# A Nanobody Against Aurora Kinase from Symbiodiniaceae

The target is Aurora kinase from Symbiodiniaceae, in a sequence that may cover only one domain: MDVGSTTVKEEQFVRLDVEQCYDEFLELIWRQGGSLGVPQILEEGDPRSGRGCARRVGLFIVERVVEAERGQFLEYTIEKPWPTSYNRARVSFQDVEGNTVITWTSNFTPFPCCGWLRFVVSWAFRQLLADLAEAAKEKTEPR

The starting binder is a nanobody, numbered sequentially along the chain: DVQLVESGGGLVQPGGSLRLSCAASESVFNGGLMAWYRQGPGEQRELVAVINGGGVPTYADSVKGRFTISRDNAKNMVYLLMSNLRPEDTAVYYCNRINYEPWGQGTQVTVSS

The two are predicted to dock like this:
């Protein structure tokens, strides 16, 4: 019985190549927060990959990029406080005929009172990936 | 247990409409990124439309404004409503999860006067 951990996985097709999609994700979604609110960048990290970047979202949550490879993936963790006993998230970029399938996966173990968290995370990923896909349309389909 | 079954194809006149259906097994569907492809005579299979788990669609330029992809997550079904059909839309249409290797048999759409 798997009661201690959960995985949220959301996928999005984006009409940009993997390097363009990565760059747009890093700037629009990671640094600017898309439509969900502007994070505070605490440490900028590597300008091309974002490795080492730390950002604060909302009042308390600090996220840190722990591994990254431009055009392929970005992995981050959430530093306390967060209502889980473990977390790790990965954003991966896979080439599909010159376009990108971006996959955002988060693995975490919510505290028992916080089982609803999987739905909040899923909703947030879906919204942010939709923001990215819309931004891609504006770059390729101006009218 | 069949993983992907496309249906709803047929012969239609130019300007006509068809609605394609795709039944996917839960293991293939699983809230993932679903798509319709087509393959015309002597051509490579091409992506027509994609829909994410939340119902957000993306279309190829050749079909934008004429085709509508939708999904019913409760029934593990994906649909493609094709309107204002043209002879160049003639193809075998396939549904699948993006990057999934096994394919269904597809459904033939023929647009001819």
């Amino acid at each position: 019985m798997d009661v201690g951990s959960t995985t949220v996985k959301e996928e999005q097709f984006v009409r940009l190549d993997v390097e363009q999609c990565y760059d747009e994700f890093l700037e629009l979604i990671w640094r600017q927060g898309g439509s969900l609110g502007v994070p505070q960048i605490l440490e900028e990290g590597d300008p091309r990959s974002g490795r080492g970047c730390a950002r604060r979202v909302g009042l308390f949550i600090v996220e840190r990029v722990v591994e990254a490879e431009r055009g392929q993936f970005l992995e981050y963790t959430i530093e306390k406080p967060w209502p889980t006993s473990y977390n790790r998230a990965r954003v991966s970029f896979q080439d599909v005929e010159g376009n990108t399938v971006i996959t955002w996966t988060s693995n975490f173990t919510p505290f028992p009172c916080c089982g609803w968290l999987r739905f909040v995370v899923s909703w947030a990923f879906r919204q942010l990936l939709a923001d990215l896909a819309e931004a891609a349309k504006e770059k390729t389909e101006p009218r | 247990d069949v993983q992907l079954v496309e249906s709803g194809g047929g012969l239609v006149q130019p300007g006509g409409s068809l609605r394609l259906s795709c039944a996917a097994s839960e293991s293939v569907f699983n809230g993932g990124l679903m798509a319709w492809y087509r393959q015309g005579p002597g051509e490579q299979r091409e992506l027509v439309a994609v829909i994410n788990g939340g119902g957000v669609p993306t279309y190829a330029d050749s079909v934008k404004g004429r085709f509508t992809i939708s999904r019913d997550n409760a029934k593990n079904m994906v649909y493609l409503l094709m309107s204002n059909l043209r002879p160049e839309d003639t193809a075998v249409y396939y549904c699948n999860r993006i990057n999934y290797e096994p394919w269904g048999q597809g459904t033939q759409v023929t647009v001819s006067s």

Every structure and every binding outcome below was computed from predicted models; nothing was measured.

## 1. Gly32 to Thr, Thr58 to Asp

The first candidate changed Gly32 to Thr in CDR1 and Thr58 to Asp in CDR2. It was predicted to bind better than the starting design and became the current lead. Thr58 had rested against the target's Phe13 and Arg15. Asp58 kept both contacts and added a salt bridge with Arg15, an attraction of opposite charges that probably helped. Residue 32 made only slight contact with the target's Glu11 before and after, though its share in the gain was not isolated.

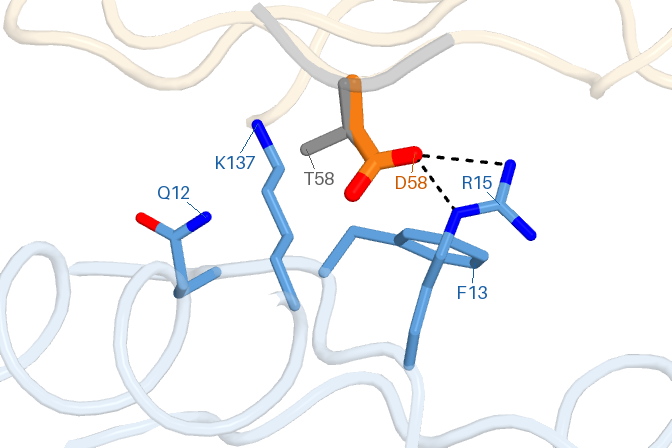
The binder's Thr58 to Asp substitution near target residues Gln12, Phe13, Arg15 and Lys137, with the old side chain gray, the new one orange and the target blue. These views use one predicted model apiece and draw its polar contacts as dashes; a bond that most other predictions lack is treated as absent in the text.

## 2. Leu33 to Ile, Asp58 to Leu

This candidate combined Leu33 to Ile in CDR1 with Asp58 to Leu in CDR2. Predicted binding was far weaker, and the current lead stayed in place. In the lead, Leu33 sat against the target's Glu11, Gln12, Phe13 and Val101, while its backbone hydrogen-bonded to Glu11. The model of the new candidate gave no reliable placement, so its contacts cannot be read. One plausible factor is that Leu58, being uncharged, could not form the salt bridge with the target's Arg15.

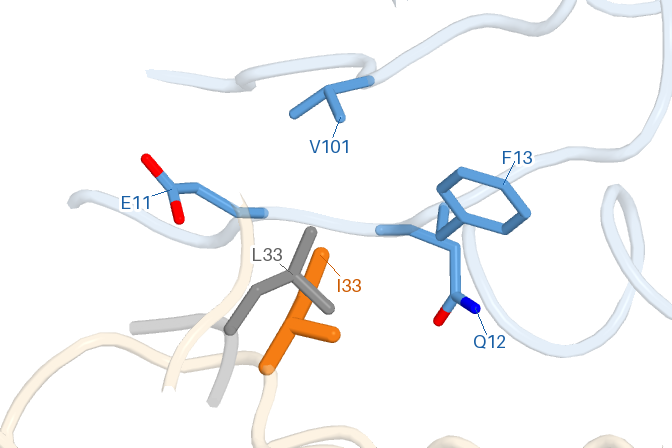
The binder's Leu33 to Ile substitution near target residues Glu11, Gln12, Phe13 and Val101.

## 3. Asn52 to Tyr, Gly53 to Ser, Pro57 to Asp, Tyr59 to Glu

Four CDR2 substitutions came together: Asn52 to Tyr, Gly53 to Ser, Pro57 to Asp and Tyr59 to Glu. The candidate scored far below the current lead and was dropped. Asn52 had hydrogen-bonded to the target's Gln12, and the backbone of Tyr59 to Arg15. Gly53 and Pro57 lay only at the edge of the contact, near the target's Arg126 and Lys137. No trustworthy pose emerged. The much bulkier Tyr52 may have been hard to accommodate, but the four changes cannot be separated.

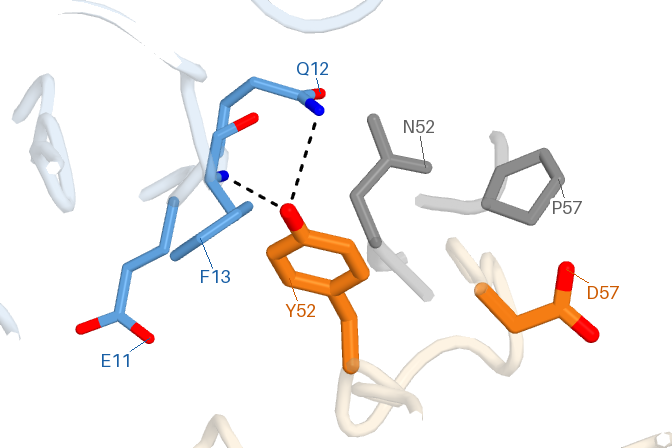
The binder's Asn52 to Tyr and Pro57 to Asp substitutions near target residues Glu11, Gln12 and Phe13.

## 4. Phe29 to Trp, Gly31 to Ala, Leu33 to Phe, Asn52 to Ile

Here Phe29 to Trp, Gly31 to Ala and Leu33 to Phe altered CDR1, and Asn52 to Ile altered CDR2. The candidate was predicted to bind much more weakly, so the current lead was kept. Phe29 had no steady contact with the target, and Gly31 only brushed Lys9, Glu10 and Glu11. Leu33 and Asn52 were more engaged, through the contacts already described. The new interface could not be placed with confidence. Ile52 has a nonpolar side chain that cannot replace Asn52's hydrogen bond to the target's Gln12, which may have contributed.

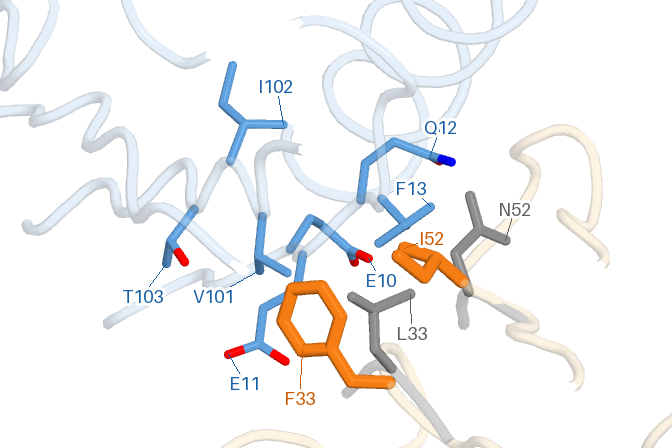
The binder's Leu33 to Phe and Asn52 to Ile substitutions, laid onto the earlier design's pose, near target residues Glu10, Glu11, Gln12, Phe13, Val101, Ile102 and Thr103.

## 5. Gly31 to Leu, Leu33 to Val, Gly54 to Leu, Ile98 to Leu

The next candidate carried Gly31 to Leu and Leu33 to Val in CDR1, Gly54 to Leu in CDR2 and Ile98 to Leu in CDR3. Predicted affinity decreased sharply, and nothing was carried forward. Gly31 and Gly54 had both sat lightly at the target surface, the latter near Arg126, while Ile98 rested against Val101. Again the model settled on no dependable pose. Putting large side chains where two glycines had been may have caused crowding, although the other two changes could also have mattered.

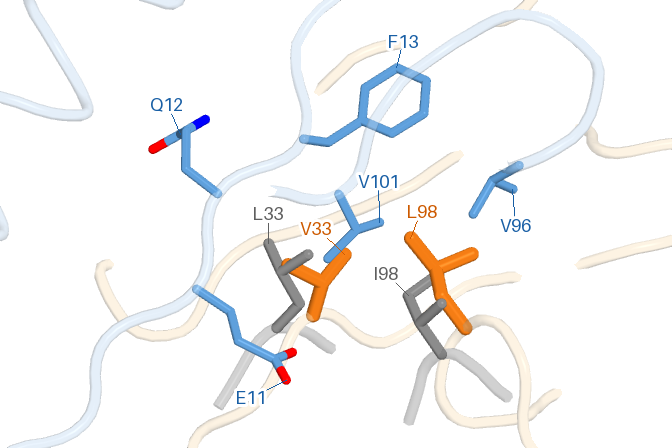
The binder's Leu33 to Val and Ile98 to Leu substitutions near target residues Glu11, Gln12, Phe13, Val96 and Val101.

## 6. Thr32 to Arg, Asn99 to Glu

This candidate paired Thr32 to Arg in CDR1 with Asn99 to Glu in CDR3. It was predicted to bind far better and became the current lead. Thr32 had only grazed the target's Glu11. Arg32 formed a salt bridge with Glu11 and lay along both Glu11 and Lys9, despite sharing Lys9's positive charge. Glu99 gained a hydrogen bond to the target's Gln94, where Asn99 had made slight contact. Asn52's side chain also reached the backbone of Glu11, and Ile98 now touched Val96. The new charge pairing probably helped, but the two substitutions were not tested apart.

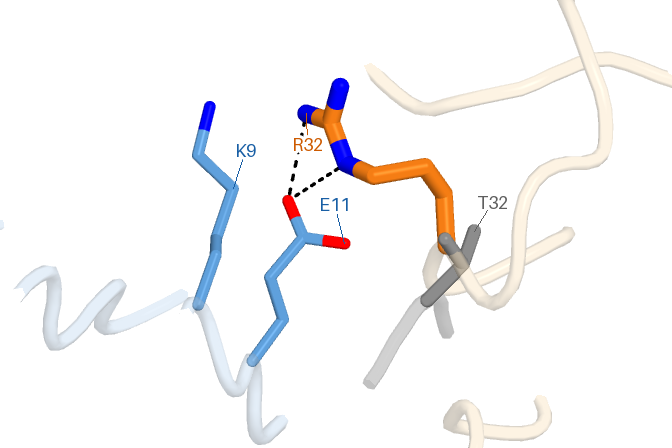
The binder's Thr32 to Arg substitution near target residues Lys9 and Glu11.

## 7. Arg32 to Thr, Leu33 to Val

Two neighboring CDR1 residues changed, Arg32 to Thr and Leu33 to Val. The candidate was predicted to bind far worse than the current lead, which remained. Thr32 still touched the target's Glu11 but, lacking a charge, could not keep the salt bridge, a likely part of the loss. Val33 kept its backbone hydrogen bond to Glu11 but no longer met Phe13 or Val101. New hydrogen bonds from Asn30 to Arg126 and from the backbone of Gly31 to that of Glu11 did not make up the difference.

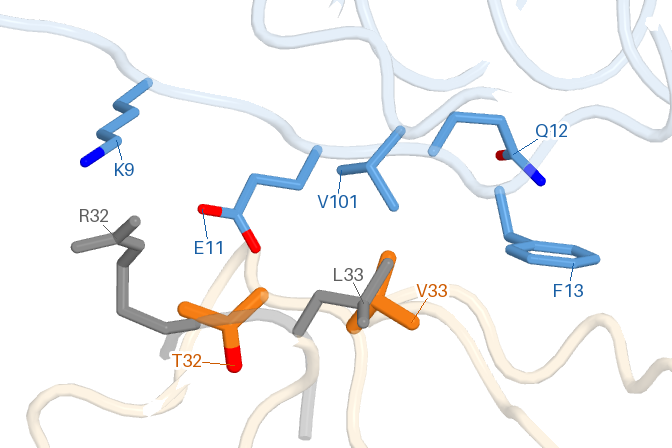
The binder's Arg32 to Thr and Leu33 to Val substitutions near target residues Lys9, Glu11, Gln12, Phe13 and Val101.

## 8. Leu33 to Ile, Asn52 to Asp, Gly54 to Ser, Asp58 to Val

Leu33 to Ile in CDR1 was joined by Asn52 to Asp, Gly54 to Ser and Asp58 to Val in CDR2. The candidate scored far below the current lead and was set aside. The whole pose shifted. Asp52 lost both of Asn52's hydrogen bonds, to the target's Gln12 and to the backbone of Glu11. Val58 touched Phe13, Val96 and Glu97, but without a charge it could not pair with Arg15. That missing salt bridge may be one reason among several.

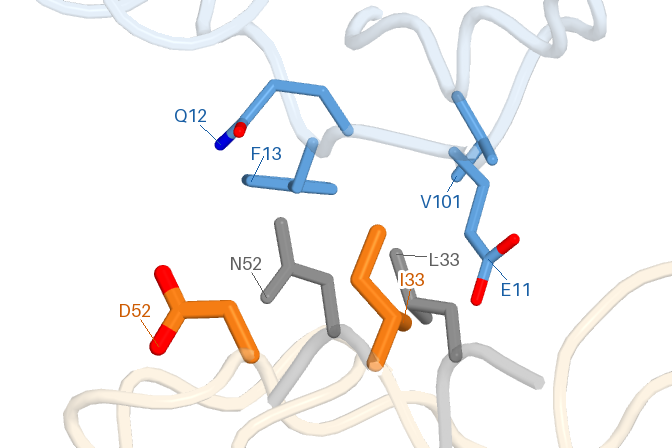
The binder's Leu33 to Ile and Asn52 to Asp substitutions near target residues Glu11, Gln12, Phe13 and Val101.

## 9. Leu33 to Val, Gly53 to Ser

Leu33 to Val in CDR1 was combined with Gly53 to Ser in CDR2. Predicted binding was far weaker, and the current lead stood. Val33 retained the backbone hydrogen bond to the target's Glu11 but, with its shorter side chain, lost contact with Phe13 and Val101. Ser53 only skimmed Glu10 and Arg126, and Asn52 lost its hydrogen bond to the backbone of Glu11. These losses agree with the result, though they hardly account for its size.

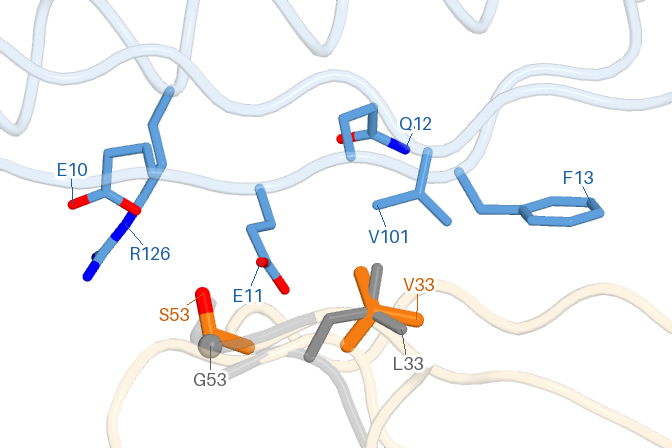
The binder's Leu33 to Val and Gly53 to Ser substitutions near target residues Glu10, Glu11, Gln12, Phe13, Val101 and Arg126.

## 10. Arg32 to Ala, Val56 to Ile

This candidate changed Arg32 to Ala in CDR1 and Val56 to Ile in CDR2. Its predicted affinity fell far below that of the current lead, which was retained. Ala32, small and uncharged, left only a faint contact with the target's Glu11. The binder's Arg97 took up a salt bridge with Glu11 instead, yet this apparently did not compensate. Residue 56 was peripheral in both versions, moving from the target's Gln12 to Ala130.

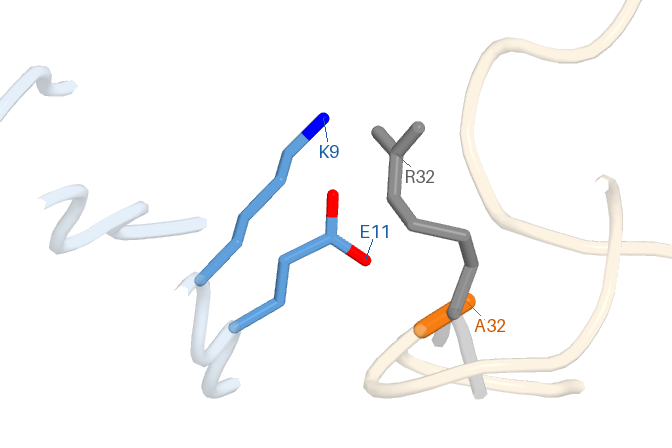
The binder's Arg32 to Ala substitution near target residues Lys9 and Glu11.

## 11. Val50 to Leu, Gly53 to Ser

Both substitutions lay in CDR2: Val50 to Leu and Gly53 to Ser. The candidate was predicted to bind worse, by a clear but not large margin, and was not carried forward. Leu50 stayed against the target's Phe13, as Val50 had. Ser53 gained hydrogen bonds to Glu10 and Arg126, while Arg32 no longer rested on Lys9. The contacts do not explain the decline, since more polar bonds were gained than lost.

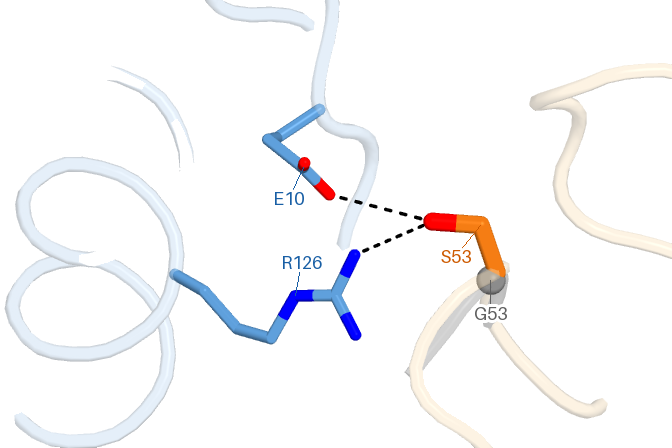
The binder's Gly53 to Ser substitution near target residues Glu10 and Arg126.

## 12. Asn52 to Arg, Gly54 to Ser

CDR2 changed again, with Asn52 to Arg and Gly54 to Ser. The candidate was predicted to bind much more weakly, leaving the current lead unchanged. Asn52 had hydrogen-bonded to the target's Gln12 and to the backbone of Glu11; Gly54 had sat lightly near Arg126. No credible placement was found for the new version. Arg52 is much longer than Asn and may not have fitted the same space, but Ser54 cannot be excluded as a cause.

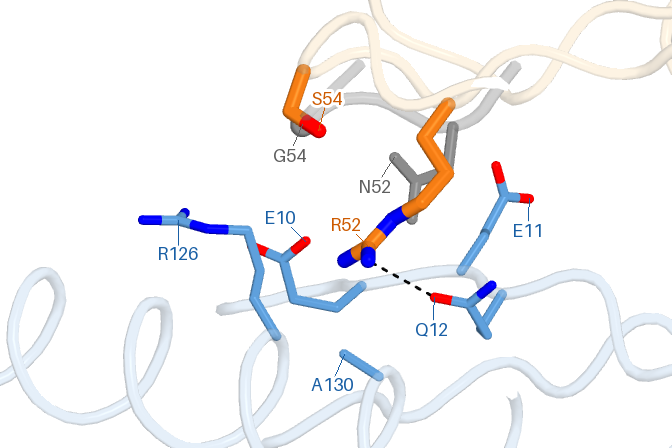
The binder's Asn52 to Arg and Gly54 to Ser substitutions near target residues Glu10, Glu11, Gln12, Arg126 and Ala130.

## 13. Arg32 to Glu, Val50 to Pro, Ile98 to Leu, Glu99 to Val

Changes fell in all three CDRs: Arg32 to Glu, Val50 to Pro, Ile98 to Leu and Glu99 to Val. The candidate was predicted to bind far worse, and the current lead held. Glu32 now faced the target's Glu11, replacing attraction with likely repulsion. Pro50 still touched Phe13, and Leu98 met Phe13 and Val101 but not Val96. Val99 touched Gln94 and Val96 without the former hydrogen bond to Gln94. The separate contributions remain unknown.

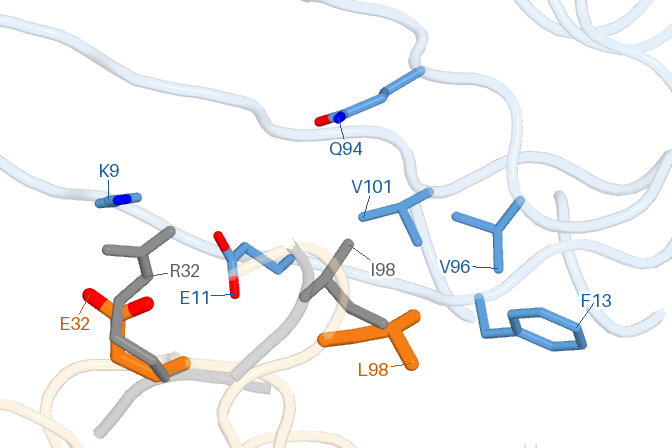
The binder's Arg32 to Glu and Ile98 to Leu substitutions near target residues Lys9, Glu11, Phe13, Gln94, Val96 and Val101.

## 14. Arg32 to Gly, Tyr59 to Ser

Arg32 to Gly in CDR1 accompanied Tyr59 to Ser in CDR2. The candidate scored far below the current lead and was discarded. Gly32, with no side chain to carry a charge, made only passing contact with the target's Glu11, which probably weakened the interface. Arg97 again formed a salt bridge there without rescuing the prediction. Ser59 kept the backbone hydrogen bond to Arg15, so that contact does not account for the loss.

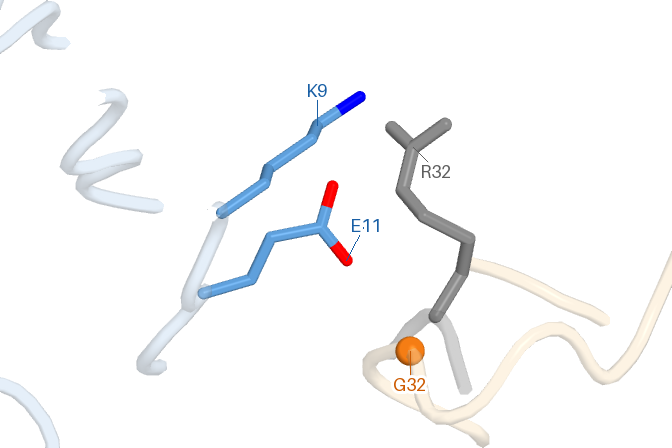
The binder's Arg32 to Gly substitution near target residues Lys9 and Glu11.

## 15. Leu33 to Val, Val50 to Leu, Asn52 to Ser, Gly53 to Ser

This candidate joined Leu33 to Val in CDR1 with Val50 to Leu, Asn52 to Ser and Gly53 to Ser in CDR2. It was predicted to bind more tightly than the current lead and replaced it. Val33 again gave up Phe13 and Val101 but kept its backbone bond to the target's Glu11, and Leu50 stayed on Phe13. Ser52 hydrogen-bonded to Gln12 and to the backbone of Phe13. Ser53 bonded to Glu10 and, through both side chain and backbone, to Glu11. These small polar residues may have suited the polar strand edge. Earlier pairings of Ser53 with Val33 or with Leu50 had fared worse than the lead, so the benefit seems to depend on the combination.

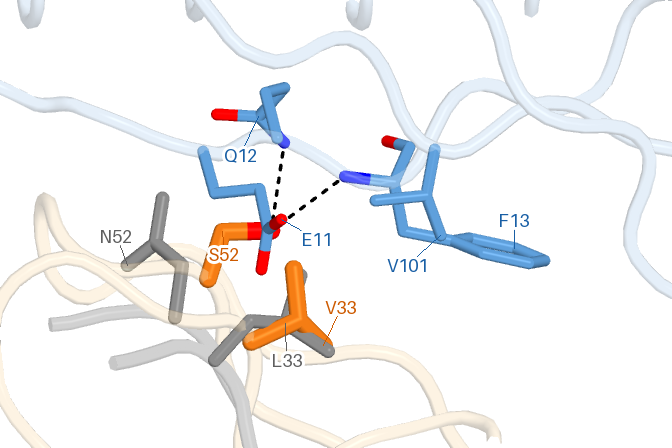
The binder's Leu33 to Val and Asn52 to Ser substitutions near target residues Glu11, Gln12, Phe13 and Val101.

## The final design

The last candidate was the best overall, and was predicted to bind far better than the starting design: DVQLVESGGGLVQPGGSLRLSCAASESVFNGRVMAWYRQGPGEQRELVALISSGGVPDYADSVKGRFTISRDNAKNMVYLLMSNLRPEDTAVYYCNRIEYEPWGQGTQVTVSS

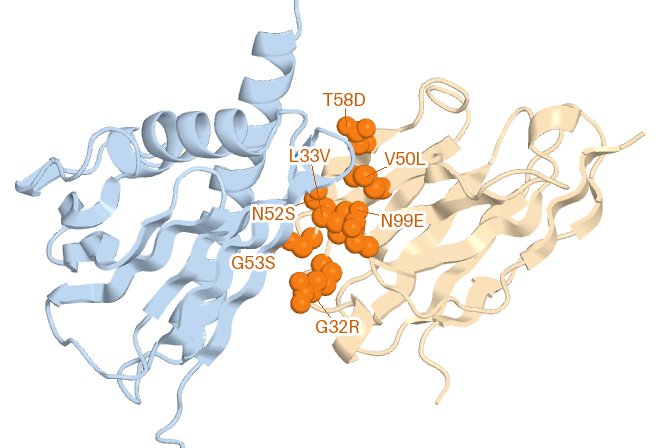
The whole final complex, with the target pale blue, the binder pale orange and the side chains that differ from the start shown as orange spheres.

## What this target wants from a binder

The predictions favor a binder that matches charges at two points and places small polar groups between them. At position 32, Arg suits the target's Glu11. Thr, Ala, Gly and Glu all fared far worse in its place, though always alongside other changes. At position 58, Asp suits the target's Arg15; Leu and Val, which cannot form that salt bridge, appeared only in failing combinations.

Position 52 favors a short, uncharged polar residue, Asn or, in the final setting, Ser, facing the target's Gln12. Tyr, Ile, Arg and Asp all accompanied large losses. Position 53 accepts Ser, but its value depended on its partners. Position 50 needs a hydrophobic side chain against the target's Phe13, with Val and Leu both workable.

Position 33 supplies a backbone hydrogen bond to Glu11 and a hydrophobic side chain. Leu served well, and Val succeeded only in the final combination; Ile and Phe never appeared in an improved design. Glu99 arrived with Arg32, so its own worth is unsettled.

The predictions advise against removing the charge at 32 or 58, placing a negative charge opposite Glu11, or putting bulk at 52. Replacing Gly31 or Gly54 also coincided with losses, but neither was tested alone.